Reading the interface between a minibinder and RsfS

The surface this binder covers on the bacterial ribosomal silencing factor RsfS combines strands, a helical stretch and neighboring loops. Aromatic and aliphatic side chains lie there alongside several acidic ones. The binder, 93 residues long, meets them mainly with its second and third helices.

Target sequence: MDTRSKATLIAETAKEKKAEDIVLVDVSKVSSFCDYFIVMTATNTRQVKAVSEEIEAKLEEEGIRLWHREGGRESNWVLLDFGNCVVHIFEPDARKFYDLESLWGDVPQEKLN

Starting binder sequence: SAKELLKGFNKKDQKFVRFVQKMVERIVGKGNPENLRKFVRRAVKKLPKKAELVVDVLIEDLKELKAEVGDDKKIKEGIKVLKELKEEVKAAQ

A model of the two together, with the target as the first chain:
Amino acid sequence: MDTRSKATLIAETAKEKKAEDIVLVDVSKVSSFCDYFIVMTATNTRQVKAVSEEIEAKLEEEGIRLWHREGGRESNWVLLDFGNCVVHIFEPDARKFYDLESLWGDVPQEKLN
Amino acid sequence: SAKELLKGFNKKDQKFVRFVQKMVERIVGKGNPENLRKFVRRAVKKLPKKAELVVDVLIEDLKELKAEVGDDKKIKEGIKVLKELKEEVKAAQ
Repeated sequence: MDTRSKATLIAETAKEKKAEDIVLVDVSKVSSFCDYFIVMTATNTRQVKAVSEEIEAKLEEEGIRLWHREGGRESNWVLLDFGNCVVHIFEPDARKFYDLESLWGDVPQEKLN
Repeated sequence: SAKELLKGFNKKDQKFVRFVQKMVERIVGKGNPENLRKFVRRAVKKLPKKAELVVDVLIEDLKELKAEVGDDKKIKEGIKVLKELKEEVKAAQ
């Protein structure tokens, strides 16, 4: 599965679990480790967990394994590393505070909702 | 150590600083000192009262990385950039 199709599957899965404000951040020109960050909002820690688990399960069905995870069951910010795609799932206040999209400067961004 | 310096932050801010550490390591790997400078400037603005401590964590993290993987021109340049940023942050206080 190519990188863009992987990002699309992540976004579609997140939408099914009601994640909002899904943004694709193209970091391929500024990183050597991945092509996309996929950033999204879940309303509470239970939804953060549900979204992260569904994304992981759906990608595993496609033979794509999770390389690394940051954040636990009650985290307001979960990171899922699938190699060339890295997923960030935030509660609203955490997303607004950290504003990861702005840390990369002038990289291309695309709304996927 | 970078781990000990991180204890100077509350748990929420530690998570943010660990994320910044990982991104700095990755940006250093591309060898673009201006991107590193811009990224770190943006990152320290999220924790302005502890900006110097943030930079200290990043410097120590790169020193630990250098010790782990050996001398690397990109890592040495990254440390130099971060030391310049530390002086910039101190001067702004």

Every structure and binding outcome here is computed, and none is measured. Each step is compared with the reference, the best design so far, and its replacements carry forward only if it becomes the new reference.

What does R42W do in the binder's third helix? It is predicted to destabilize the complex. The arginine rests against target L103, while the tryptophan variant cannot be placed reliably. A rigid ring may fit poorly where a flexible chain lies.

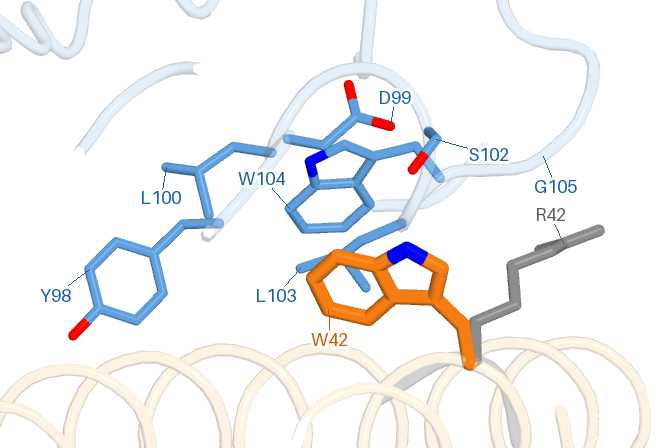
R42W overlaid on the reference pose near target L103 and W104, with the old side chain gray, the new one orange and target residues blue. Each close-up shows one of several predicted models, with close polar atoms joined by dashes; a bond that most other predictions lack is treated as absent in the text.

How do K12M and K15M fare together in the second helix? Computed binding goes up sharply, making this the reference. The lysines touch and hydrogen-bond to target Y98 and W77, respectively. Binder M12 instead lies against target N76, A94 and Y98, and binder M15 against target E70, G71, W77 and V78. Uncharged chains plausibly suit this aromatic patch, though neither replacement can be credited alone.

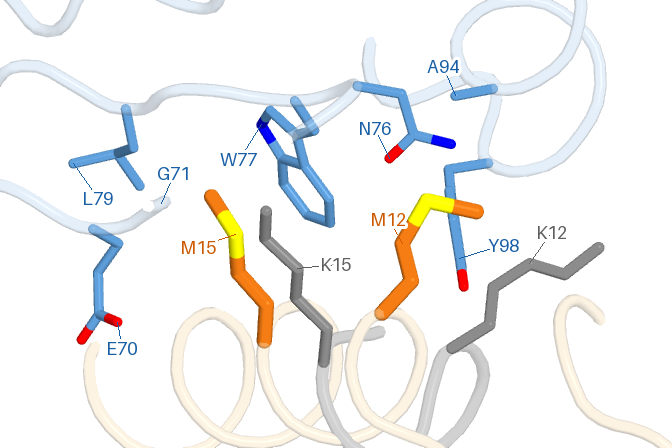
K12M and K15M beside target E70, W77 and Y98.

What follows from A43E in the third helix? Predicted affinity decreases greatly. The alanine only grazes target L103, and no dependable arrangement emerges with glutamate. There is probably little room for a larger, charged group beside that leucine.

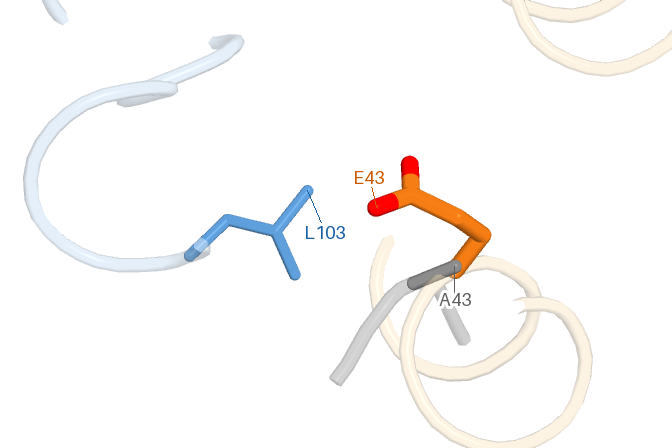
A43E beside target L103.

And K46Y, a turn further along? It scores far below the reference. The lysine forms a salt bridge with target D99, hydrogen-bonds to S102 and nearby backbone, and touches Y98 and L103. Tyrosine keeps only the contact with target Y98, suggesting that the polar network matters.

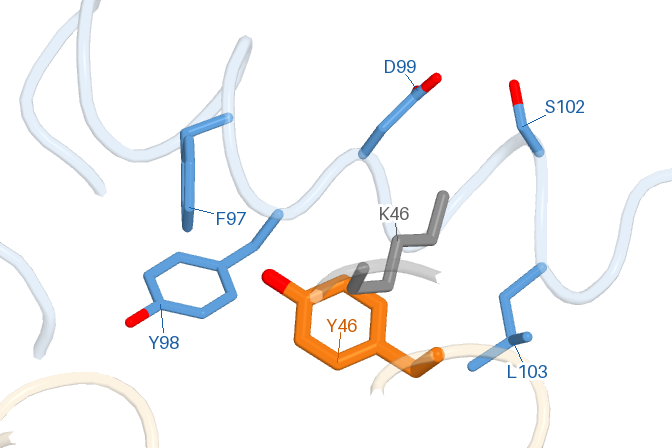
K46Y near target Y98, D99 and S102.

What happens with F16R in the second helix? The variant is far inferior by the score. Phenylalanine nestles among target W77, Y98 and L100, whereas arginine leaves the binder's placement uncertain. Burying a charge in this hydrophobic pocket is the likely cost.

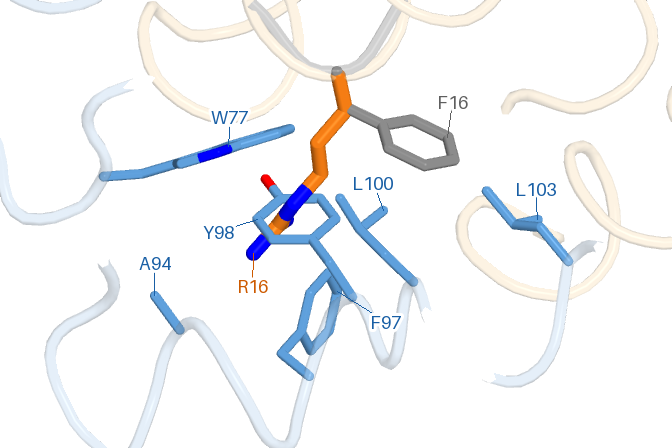
F16R overlaid on the reference pose among target W77, Y98 and L100.

How does F16D fare when paired with R26L, further along that helix? Computed binding goes down steeply, with no trustworthy pose. The step removes both the pocket-filling ring and an arginine that touches target F33 and pairs with D81. A charge at binder position 16 may again be responsible, but the effects are not separated.

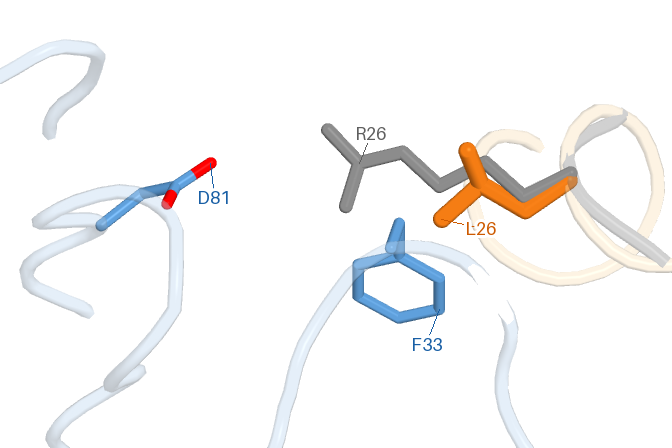
R26L overlaid on the reference pose near target F33 and D81.

What about M23S, also in the second helix? It scores above the reference and takes its place. Methionine touches target F33 and W104, and serine only W104. Meanwhile binder F16 and F19 both reach target L103, so a small resettling may help, although other contacts are lost and the cause is unclear.

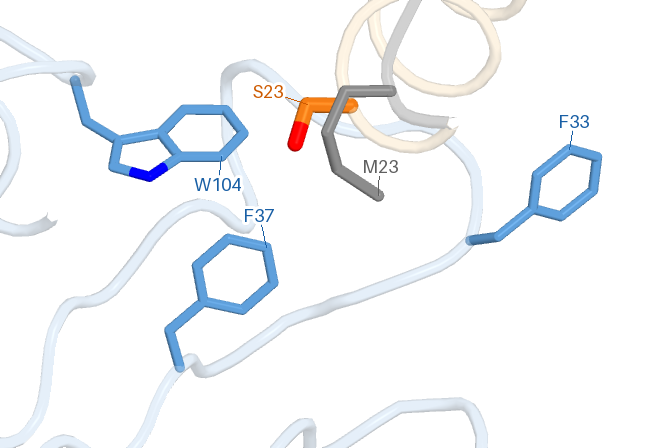
M23S near target F33 and W104.

What comes of M15D with R18N, a turn apart? They are predicted to destabilize the complex severely. Binder M15 spreads from target E70 and G71 across W77, V78 and L79, but aspartate retains only W77. Binder position 18 also loses its salt bridge to target E70. Either loss could matter, as could placing an acid near that glutamate.

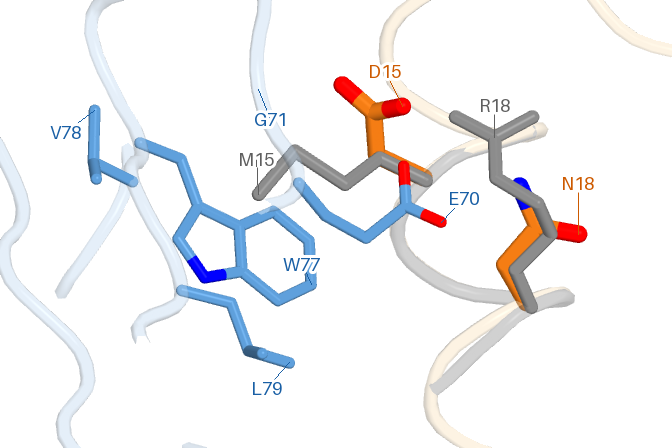
M15D and R18N near target E70, W77 and L79.

Does R26K alter the outcome? Predicted affinity is essentially unchanged, so arginine stays. Lysine keeps contact with target S32 and F33 but lacks the salt bridge to D81, which therefore seems dispensable.

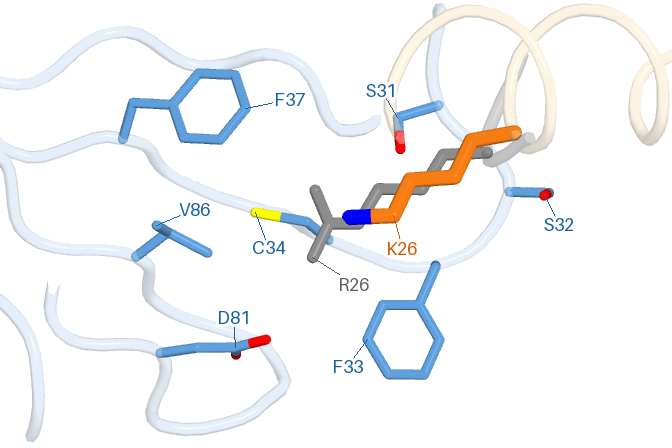
R26K near target S32, F33 and D81.

What if the replacement is R26G? Predicted affinity increases, and this becomes the reference. Glycine preserves the backbone hydrogen bonds to target S32 while shedding the side-chain contacts. Binder K22 now lies against target F33, and binder R42 pairs with target D106. Removing a long chain may let the binder settle better against these loops.

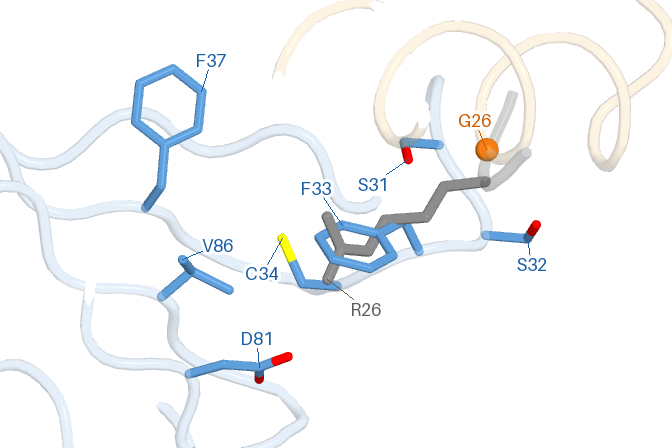
R26G near target S31, S32 and F33.

How does N35F fare in the third helix? It scores level with the reference and is not kept. Asparagine hardly reaches target V30, while phenylalanine meets V30, W104 and V107. Added hydrophobic contact does not always bring a predicted gain.

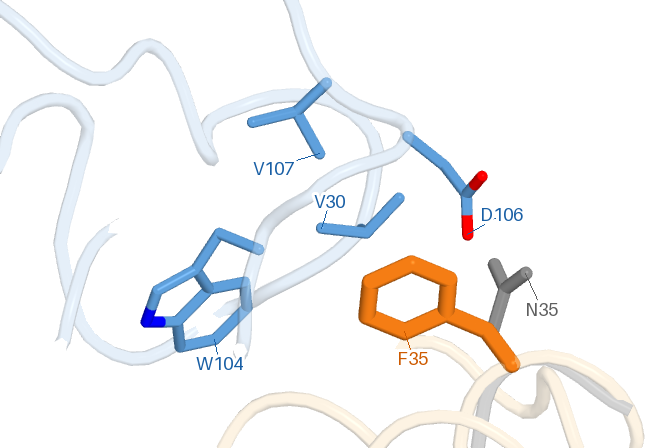
N35F near target V30, W104 and V107.

What do S23M and K66L do together? Computed binding holds steady, and the reference stands. Methionine regains target F33, while binder F19 loses target L103. Binder position 66, in the fourth helix, has no lasting target contact either way. Serine's earlier advantage may depend on its neighbors, though K66L clouds the comparison.

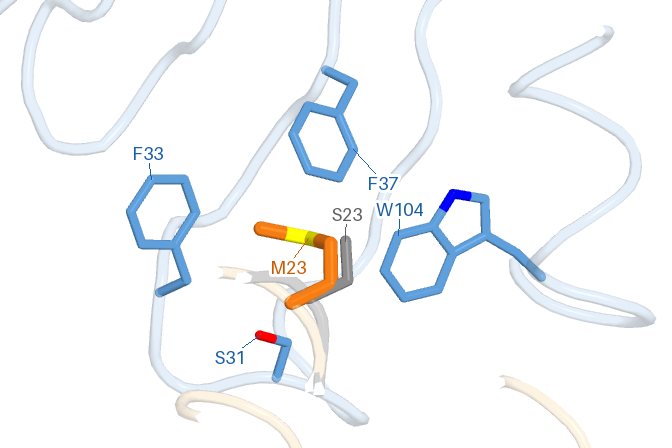
S23M near target F33 and W104.

And E25Q, in the second helix? The variant is equivalent by the score and is set aside. Both side chains merely brush target S32, so this charge seems to matter little.

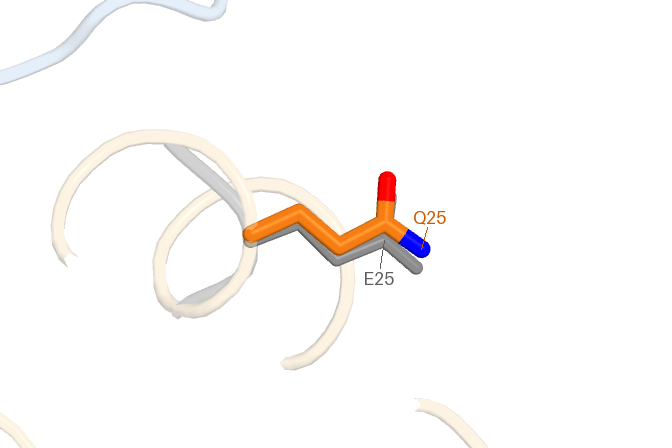
E25Q on the binder, with no target residue near enough to draw.

Where does S23L rank? It scores about even with the reference, so serine remains. Leucine keeps target W104, adds F33 and makes a backbone hydrogen bond to S31. Binder F19 loses target L103 and binder R42 its salt bridge, so gains and losses may cancel.

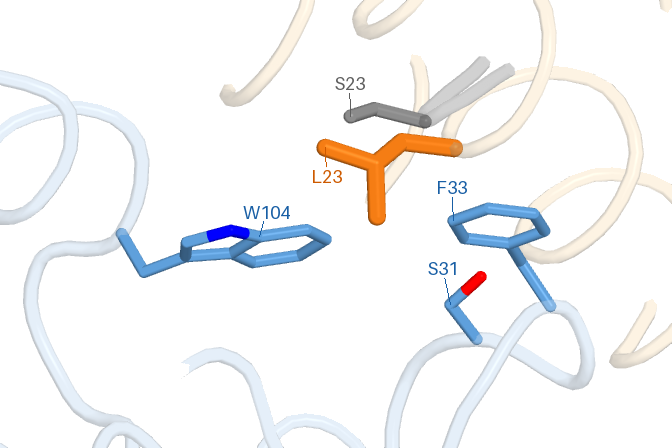
S23L near target S31, F33 and W104.

What does F19Y do in the middle of the second helix? Predicted affinity stays about the same, and phenylalanine is retained. Tyrosine still lies against target H88, L100 and L103, trading contact with F37 for a hydrogen bond to W104. The shared ring probably does most of the work.

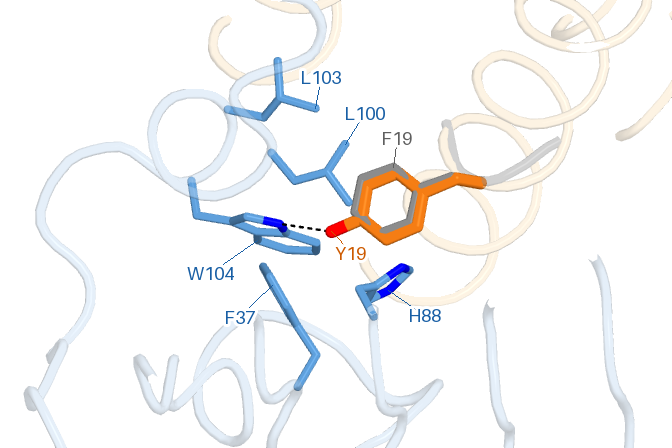
F19Y among target H88, L100 and W104.

How about F39W in the third helix? Computed binding shows no clear change, and the replacement is dropped. Both rings cover target L103 and W104. Tryptophan adds a hydrogen bond to the backbone of that leucine, without evident benefit.

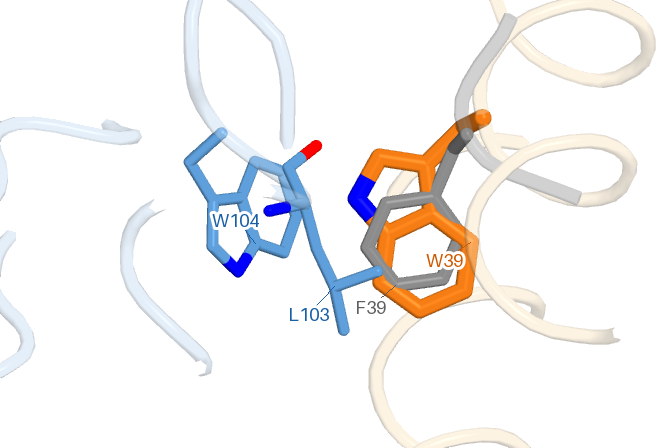
F39W beside target L103 and W104.

What results from R42K? It roughly ties with the reference, which stays. Lysine still rests on target L103 but loses the hydrogen bond to its backbone and the salt bridge to target D106. Taken with R42W, this suggests that a flexible, positive chain matters more than those particular bonds.

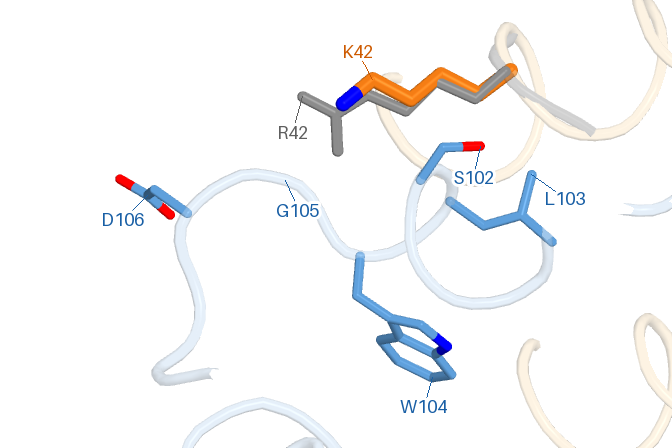
R42K near target L103 and D106.

How do G26N and K46R fare together? The pair is inferior by the score. Asparagine touches target F33 and hydrogen-bonds to S32, but glycine's backbone bonds disappear. Arginine preserves the lysine's contacts and adds bonds to the target backbone. That makes binder position 26 the likelier cause, though neither replacement is tested alone.

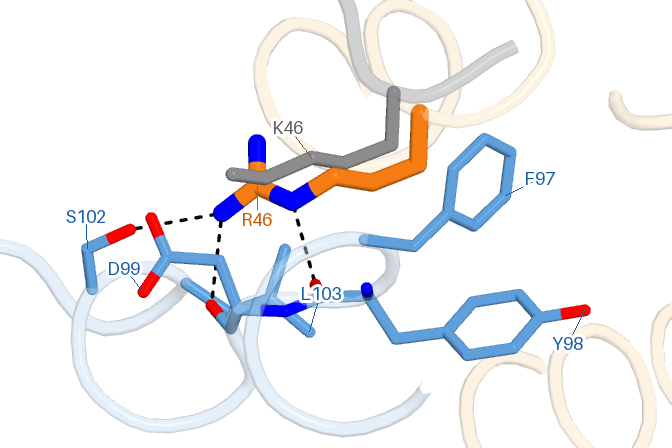
K46R near target Y98, D99 and S102.

What happens when F19H accompanies S23W? Computed binding goes down. Histidine hydrogen-bonds to target H88 and meets F33 and L79, but gives up F37, L100 and L103, which the tryptophan now touches. A more polar ring, crowding by its large neighbor, or both could explain the decline.

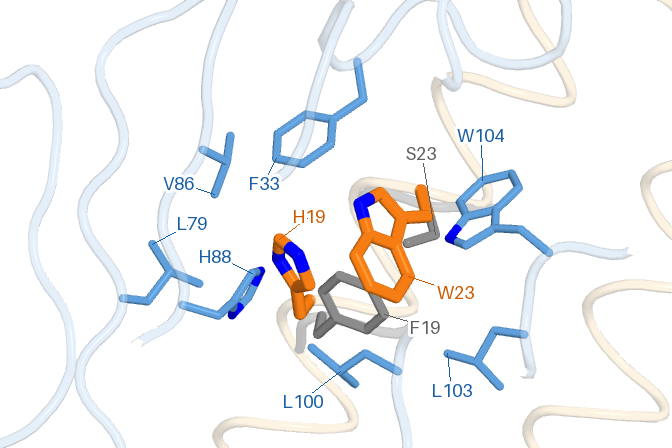
F19H and S23W among target F33, H88, L100 and W104.

The best design overall carries K12M, K15M, M23S and R26G. It scores far above the start, and its interface is predicted with confidence.

Final binder sequence: SAKELLKGFNKMDQMFVRFVQKSVEGIVGKGNPENLRKFVRRAVKKLPKKAELVVDVLIEDLKELKAEVGDDKKIKEGIKVLKELKEEVKAAQ

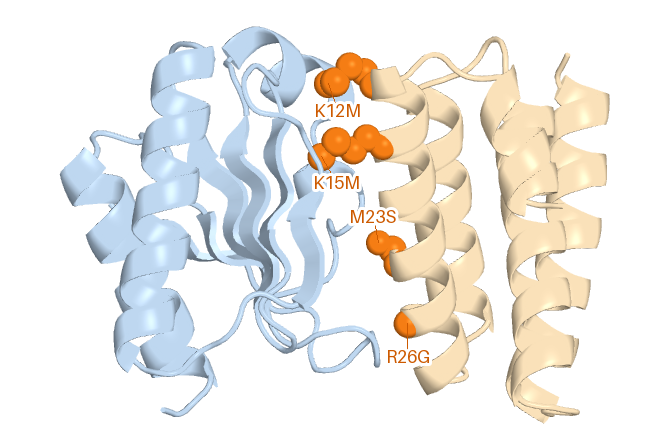
The whole final complex, with the target pale blue, the binder pale orange and side chains that differ from the start as orange spheres.

For this target, the predictions favor a hydrophobic face on the binder's second helix. Methionines at binder positions 12 and 15, favored as a pair, cover the patch around target W77 and Y98. Phenylalanine at binder position 16 and phenylalanine or tyrosine at 19 meet target L100 and L103. Near target S32, glycine is preferred at binder position 26, where the backbone supplies the hydrogen bonds. With that glycine present, binder position 23 accepts serine or leucine, and apparently methionine.

On the third helix, the favored designs have an aromatic ring at binder position 39, arginine or lysine at 42, alanine at 43, and lysine at 46 facing target D99 and S102. They also retain binder R18 opposite target E70, although its contribution is not isolated.

The predictions argue against a charge at binder position 16, glutamate at 43 and aromatic rings at 42 or 46. They also disfavor M15D with R18N, G26N with K46R, and F19H with S23W. Extra contacts alone, as at binder positions 35 and 39, bring no predicted advantage.